# Substitutions in a minibinder against CheW

The target was the chemotaxis protein CheW from Halobacteria.

Target sequence: MAAQSATTGQVLEFQLGSETYCVSIDYVTEIVDIGELTSVPNAPPHVRGVMDLRGRTTSIVDPKVVFGIGDEGAEKRIIVFDPDIVEEQGAAGWLVDEVYQVVQITPEQVDRSPANDAGSIRGVIKRDDSFVIWVDPAIVHAGD

Starting minibinder sequence: ETILERMDREARAAGLDPEPRRALMRFMASRVGDYGAEEVARNPSLLRQFFRLFRAVLRDLIRIQRQ

Predicted starting complex, target first:
Amino acid sequence: MAAQSATTGQVLEFQLGSETYCVSIDYVTEIVDIGELTSVPNAPPHVRGVMDLRGRTTSIVDPKVVFGIGDEGAEKRIIVFDPDIVEEQGAAGWLVDEVYQVVQITPEQVDRSPANDAGSIRGVIKRDDSFVIWVDPAIVHAGD
Amino acid sequence: ETILERMDREARAAGLDPEPRRALMRFMASRVGDYGAEEVARNPSLLRQFFRLFRAVLRDLIRIQRQ
């Protein structure tokens, strides 16, 4: 409902390199370990490959390429997103180094990105020593 | 050169229009918060994180601008 606060919600925190990112839990269908990836000839740099998940071909995106992060990290988990978010024919997932937990966020915790709803970065959660970068997978996949 | 001056120079060089650039500067200034730009500059880890965030947001804004 429009009266419900768009400023509260649950996010899934995950690791890319040395930094923590998060996405709205509403976009996430499951979290799986990386399996065998099939290379896609002439794929964009951010597409690592495809993986079979219970008979569904799932495009695996490397968000480190999207966000300009180095290659460091275990890259051992995949966050699988709701197919309705992806503009492509199949399900999509992000290759991440680790998945942490679901946390509740409030408006007071978030500095919103100036890109607003058009950008892949929705905002940042300010910490004493670090940032948690809140990203929108629908926008990232739309740029495929 | 200050952190914010470097950000403005990089955003100008990347071709970002003035209005999104001003918004980016304001947004990034909130991340220095109570620390101040000089304190962020003295902490290599925090400075690195700050510029990674800056470049990610800059990339988003440039992409939107070119659509």

Every structure and binding outcome here was predicted by computation, and none was measured.

1. With F50->K in the binder, the complex was predicted to form far less readily than with the starting design. F50, on the binder's fourth helix, had only grazed the target's F131, yet the lysine variant could not be placed reliably on the target. A charge may have been poorly tolerated beside that aromatic ring. The starting design remained the running best.

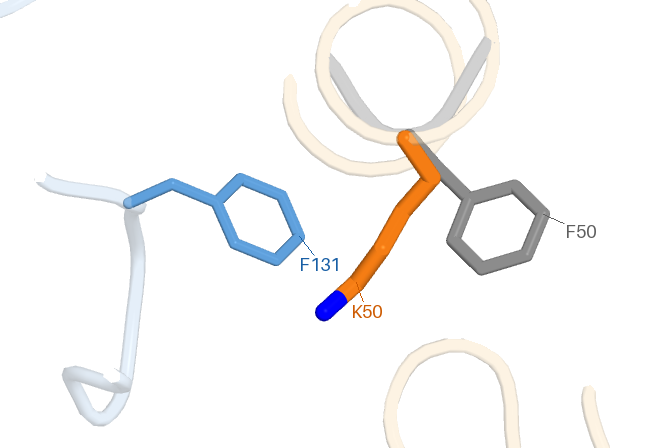
F50->K near target F131, overlaid on the earlier design's pose, with the old side chain in gray, the new one in orange and target residues in blue. The close-ups each come from a single predicted structure, whose polar contacts are dashed; the text follows the consensus of the predictions, so the two can differ.

2. Introduced into the starting binder, I64->F was a large setback for predicted binding. Near the end of the fourth helix, I64 had rested against A115 and A118 in a target loop. With phenylalanine, no dependable binding arrangement emerged, perhaps because the rigid ring was too bulky for the space beside those alanines.

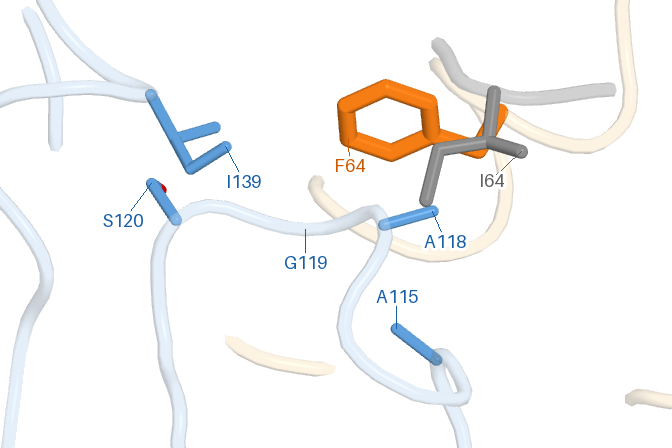
I64->F beside target A115, A118, G119, S120 and I139.

3. In terms of binding the target, R31->D made the binder far inferior to the running best in the prediction. R31, on the second helix, had formed a salt bridge with target D111 and lain against V124, K126 and F131. The variant had no convincing docked position. Aspartate probably offered too little nonpolar surface while bringing a negative charge toward D111.

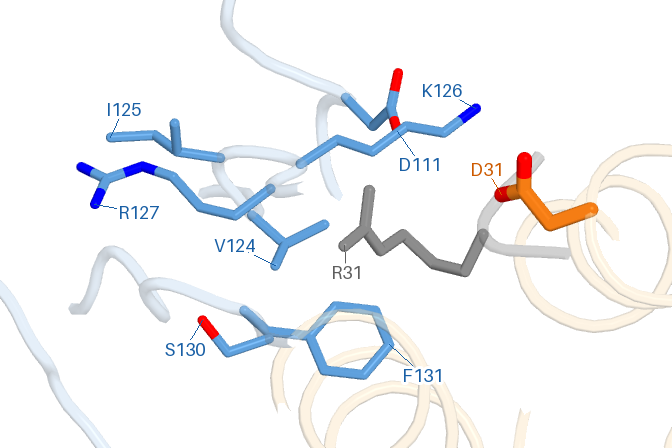
R31->D on the earlier design's pose, with target D111, V124, K126 and F131.

4. When the binder underwent R52->K, its complex was expected to form much less readily. R52, on the fourth helix, had made only glancing contact with target E19, and lysine preserved its positive charge. Even so, the binder's placement became uncertain, a larger effect than that faint contact could explain.

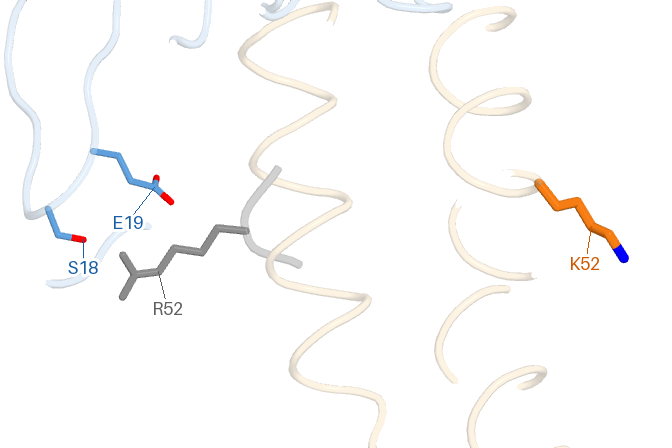
R52->K on the earlier design's pose, near target S18 and E19.

5. Made in the starting design, R63->F was a major setback for modelled binding. This fourth-helix arginine had skimmed the target's A118, G119, S120 and I139. Exchanging it for an aromatic ring left no trustworthy model of the complex, and those light contacts gave no clear reason why. The starting design was still the running best.

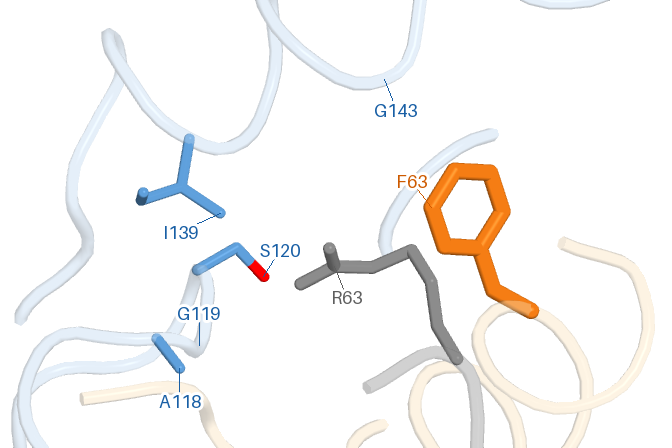
R63->F on the earlier design's pose, near target A118, G119, S120 and I139.

6. As for target binding, D60->A left the binder well below the running best in the prediction. From the fourth helix, D60 had nestled against target G119 and S120, hydrogen bonding to the S120 side chain and the backbone of S120 and I121. Alanine's methyl group cannot make such bonds, which probably contributed to the variant's lack of a settled position.

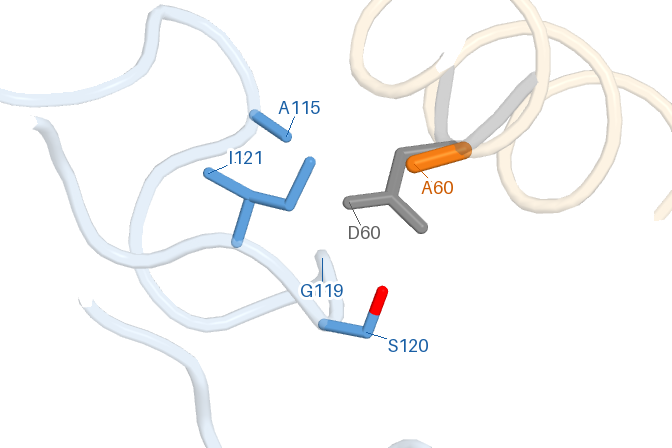
D60->A on the earlier design's pose, with target A115, G119, S120 and I121.

7. With R31->Y, the complex was predicted to form more readily. Tyrosine gave up the salt bridge to target D111 and the contact with F131, but lay against D111, V124 and K126. It may have helped by covering this patch without placing a positive charge beside K126. Elsewhere, binder F50 settled against target F131, and binder A56 against target I121. This variant became the running best.

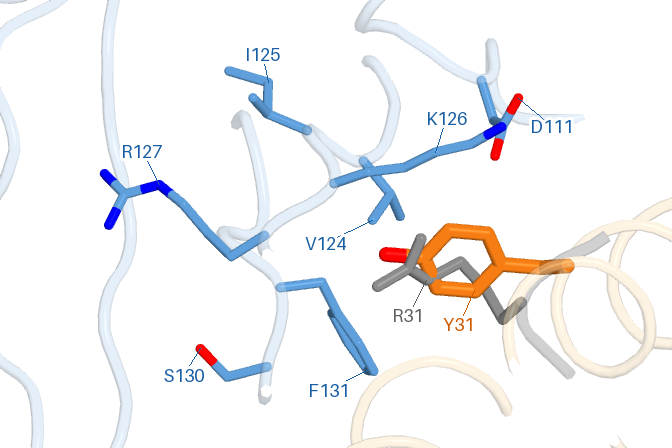
R31->Y among target D111, V124, K126 and F131.

8. Introduced into the Y31 binder, D60->N was a severe setback for predicted binding. Asparagine is about the size of aspartate, but it is neutral and replaces an accepting oxygen with a hydrogen bond donor. The variant could not be docked with confidence, suggesting that the bonds to the target's S120 and I121 depended on aspartate's particular chemistry as well as its size.

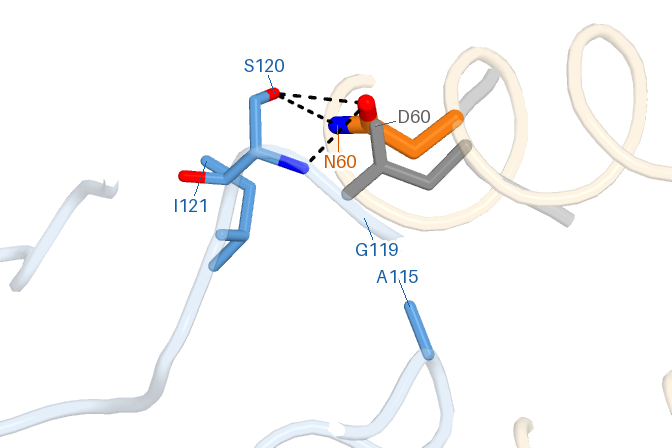
D60->N beside target A115, G119, S120 and I121.

9. In terms of computed binding, L24->M made the binder far inferior to the running best. L24, on the second helix, had only brushed target P114, and with methionine the binding arrangement became unreliable. So slight a contact did not account for the loss, although leucine might have mattered to the binder's own packing.

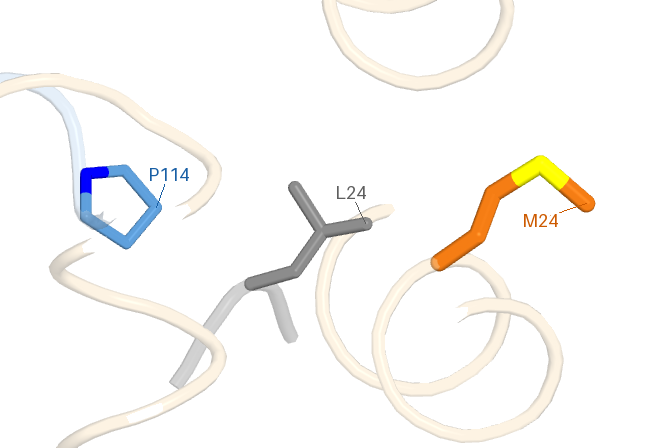
L24->M on the earlier design's pose, near target P114.

10. Once the binder carried Q49->H, its complex was expected to form far less readily. Q49, on the fourth helix, had leaned on E19 and F131 in the target's strands. The histidine variant found no well-defined position, possibly because its ring could not adapt to that spot as a flexible glutamine could. The running best kept Q49.

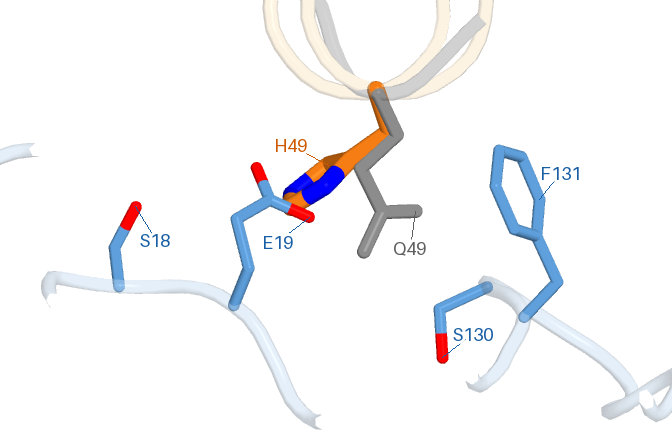
Q49->H on the earlier design's pose, with target S18, E19, S130 and F131.

11. Added to the Y31 binder, A56->L was an improvement for predicted binding. Alanine at this fourth-helix position had reached only target I121, whereas leucine touched both I121 and F67. The larger side chain probably filled space between these hydrophobic residues and shielded more of their surface from water. The design with Y31 and L56 became the running best.

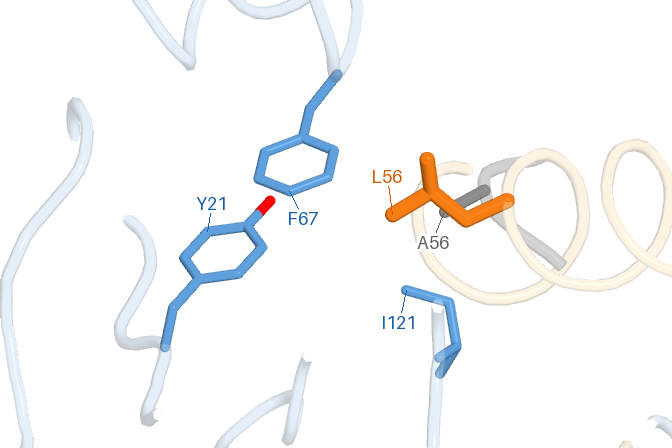
A56->L with target Y21, F67 and I121.

12. For binding the target, R63->K left the binder on par with the running best in the prediction. Arginine had by now only a faint contact with target S120. Lysine lay against target G143 instead, and binder Q49 gained a hydrogen bond to the backbone of target F131. These changes brought no evident advantage, so R63 stayed.

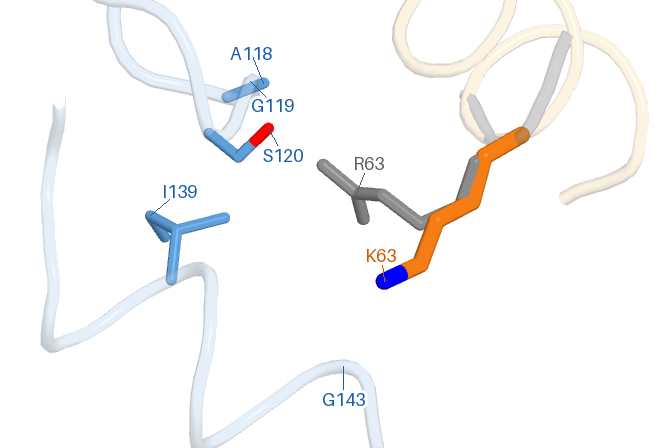
R63->K near target A118, G119, S120, I139 and G143.

13. With R52->T, the complex was predicted to form about as readily as before. In the running best, R52 had a salt bridge to target E19, a contact with I69 and a hydrogen bond to the G68 backbone. Threonine merely grazed E19, Y21, I69 and I133. Other binder residues may have compensated, as R48 formed a salt bridge with target E19 and a hydrogen bond with S18, while L56 reached target I133. The substitution was not kept.

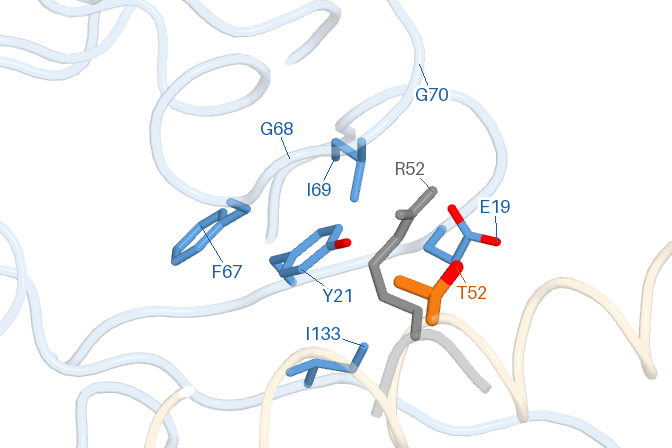
R52->T among target E19, Y21, G68, I69 and I133.

14. Introduced into the running best, D60->L was a large setback for modelled binding. Leucine sat against target A115, S120 and I121 but lost aspartate's hydrogen bonds. Binder F27, V57 and I64 also lost contact with target D111, I121 and A115, respectively. New interactions from binder Y35 to target K126 and from binder Q49 to the target's F131 backbone apparently could not offset this. The loop seemed to need more than a nonpolar neighbor.

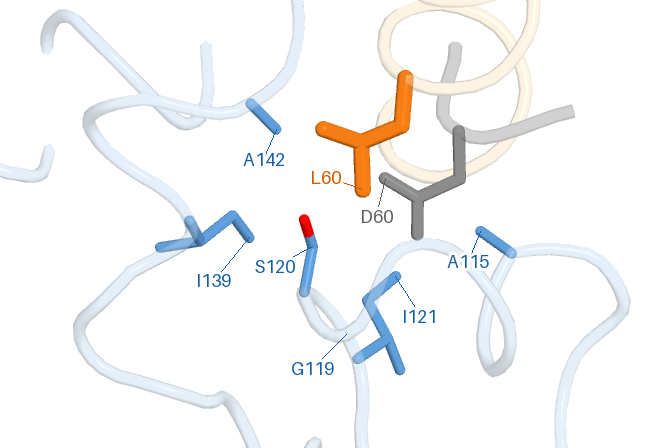
D60->L beside target A115, G119, S120 and I121.

15. In terms of predicted binding, L24->K put the binder far behind the running best. Leucine's light touch on target P114 gave way to no consistent contact. Binder Y31 parted from target K126, and binder V57 from target P114 and I121, although binder R48 gained a bond to target S18 and binder Q49 gained interactions with target S130 and F131. Together with round 9, this suggested that L24 supported the interface indirectly.

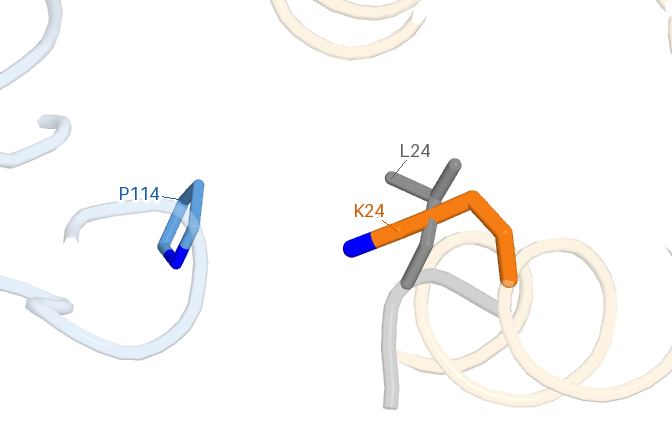
L24->K near target P114.

16. When the binder underwent Q49->S, its complex was expected to form about as readily. Glutamine had rested on target E19 and F131. Serine kept the F131 contact and hydrogen bonded to E19, while binder L56 picked up target I133. A small polar group thus seemed to fit where histidine, in an earlier design, had not. The running best was unchanged.

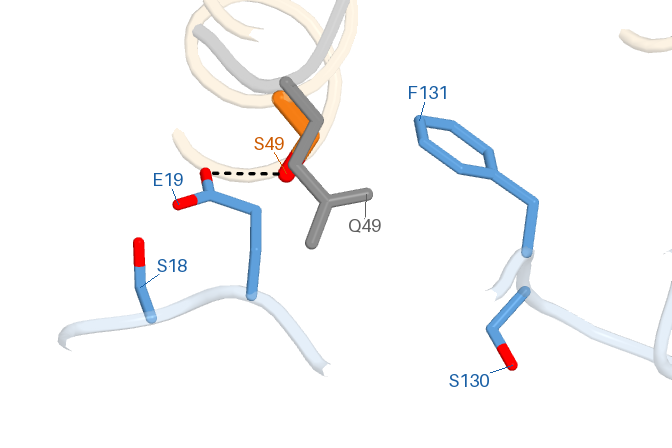
Q49->S with target S18, E19, S130 and F131.

17. Introduced this time into the binder with Y31 and L56, R63->F was a neutral change for predicted binding. Where arginine had skimmed target S120, phenylalanine lay against H141 and D144, and binder D60 gained a hydrogen bond to target H141. The contrast with round 5 suggested that the rest of the interface determined whether this substitution was tolerated. It was not carried forward.

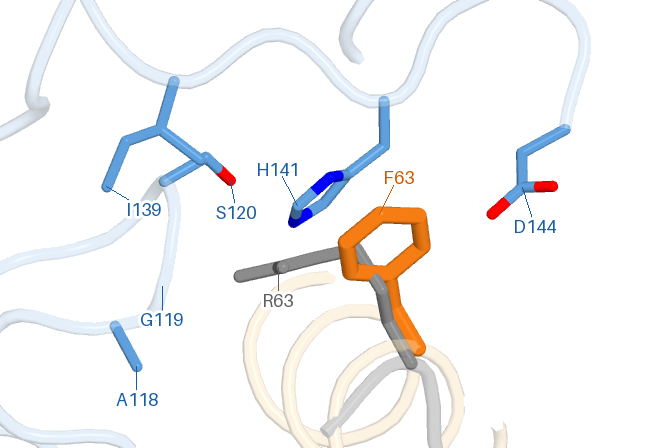
R63->F near target S120, I139, H141 and D144.

18. As for computed binding, D60->E made the binder far inferior to the running best. Glutamate kept the charge and the hydrogen bonds to target S120 and I121. Binder R52 even gained a salt bridge to target D71, binder L56 a contact with target I133, and binder R59 a bond to the target's F67 backbone. The contacts therefore did not explain the result, though the longer side chain may have fitted the loop only with strain.

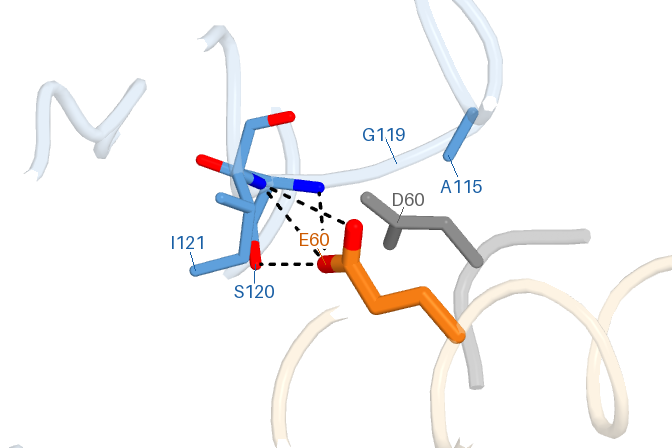
D60->E beside target A115, G119, S120 and I121.

19. With Y31->L, the complex was predicted to form far more readily. Leucine lost a hydrogen bond that tyrosine made to target D111 in the running best, but stayed against D111, V124 and K126. Binder D34 and Y35 now met target K126, and binder Q49 bonded to the backbone of target F131. The more compact hydrophobic side chain may have let the second helix sit more snugly. This substitution was kept.

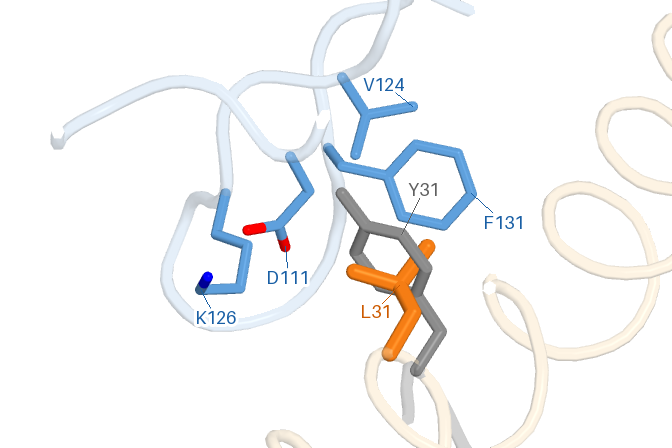
Y31->L among target D111, V124, K126 and F131.

The best design overall carried R31->L/A56->L and ranked far above the starting design in predicted binding, with a confidently modelled interface.

Final sequence: ETILERMDREARAAGLDPEPRRALMRFMASLVGDYGAEEVARNPSLLRQFFRLFRLVLRDLIRIQRQ

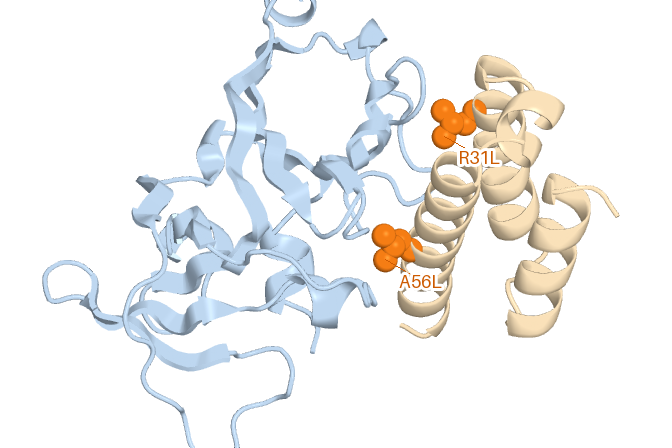
The whole final complex, with the target in pale blue, the binder in pale orange and the substituted side chains L31 and L56 as orange spheres.

The predictions favored a largely hydrophobic binding face built from the second and fourth helices. On the second, binder F27 covered the target loop from D111 to P114, and binder L31 met target D111, V124 and K126. Position 31 did best uncharged, with leucine ahead of tyrosine and both ahead of arginine and aspartate. Nearby, binder D34 formed a salt bridge with target K126 despite lying close to D111, and binder Y35 bonded to the target backbone at R127 and S130.

On the fourth helix, binder L46, F50 and L53 gathered around target F131, while binder V57, L61 and I64 lined the target loop from P114 to I121. Position 56 favored leucine, which reached target F67 as well as I121. The most demanding polar position was binder D60, where alanine, asparagine, leucine and glutamate all fell far short of aspartate against target S120 and I121. Several contacting binder residues, including F27, Y35, L53 and V57, were never varied, so their roles rested on the models alone.

For this target, then, the predictions favored a binder with leucine at 24, 31 and 56 and aspartate at 60, and they disfavored lysine at 50, histidine at 49 and phenylalanine at 64. Serine at 49, threonine at 52 and lysine or phenylalanine at 63 were tolerated without gain once Y31 and L56 were present. Changes at 52 and 63 had been costly in the starting design, so that freedom appeared to depend on a well-packed interface elsewhere.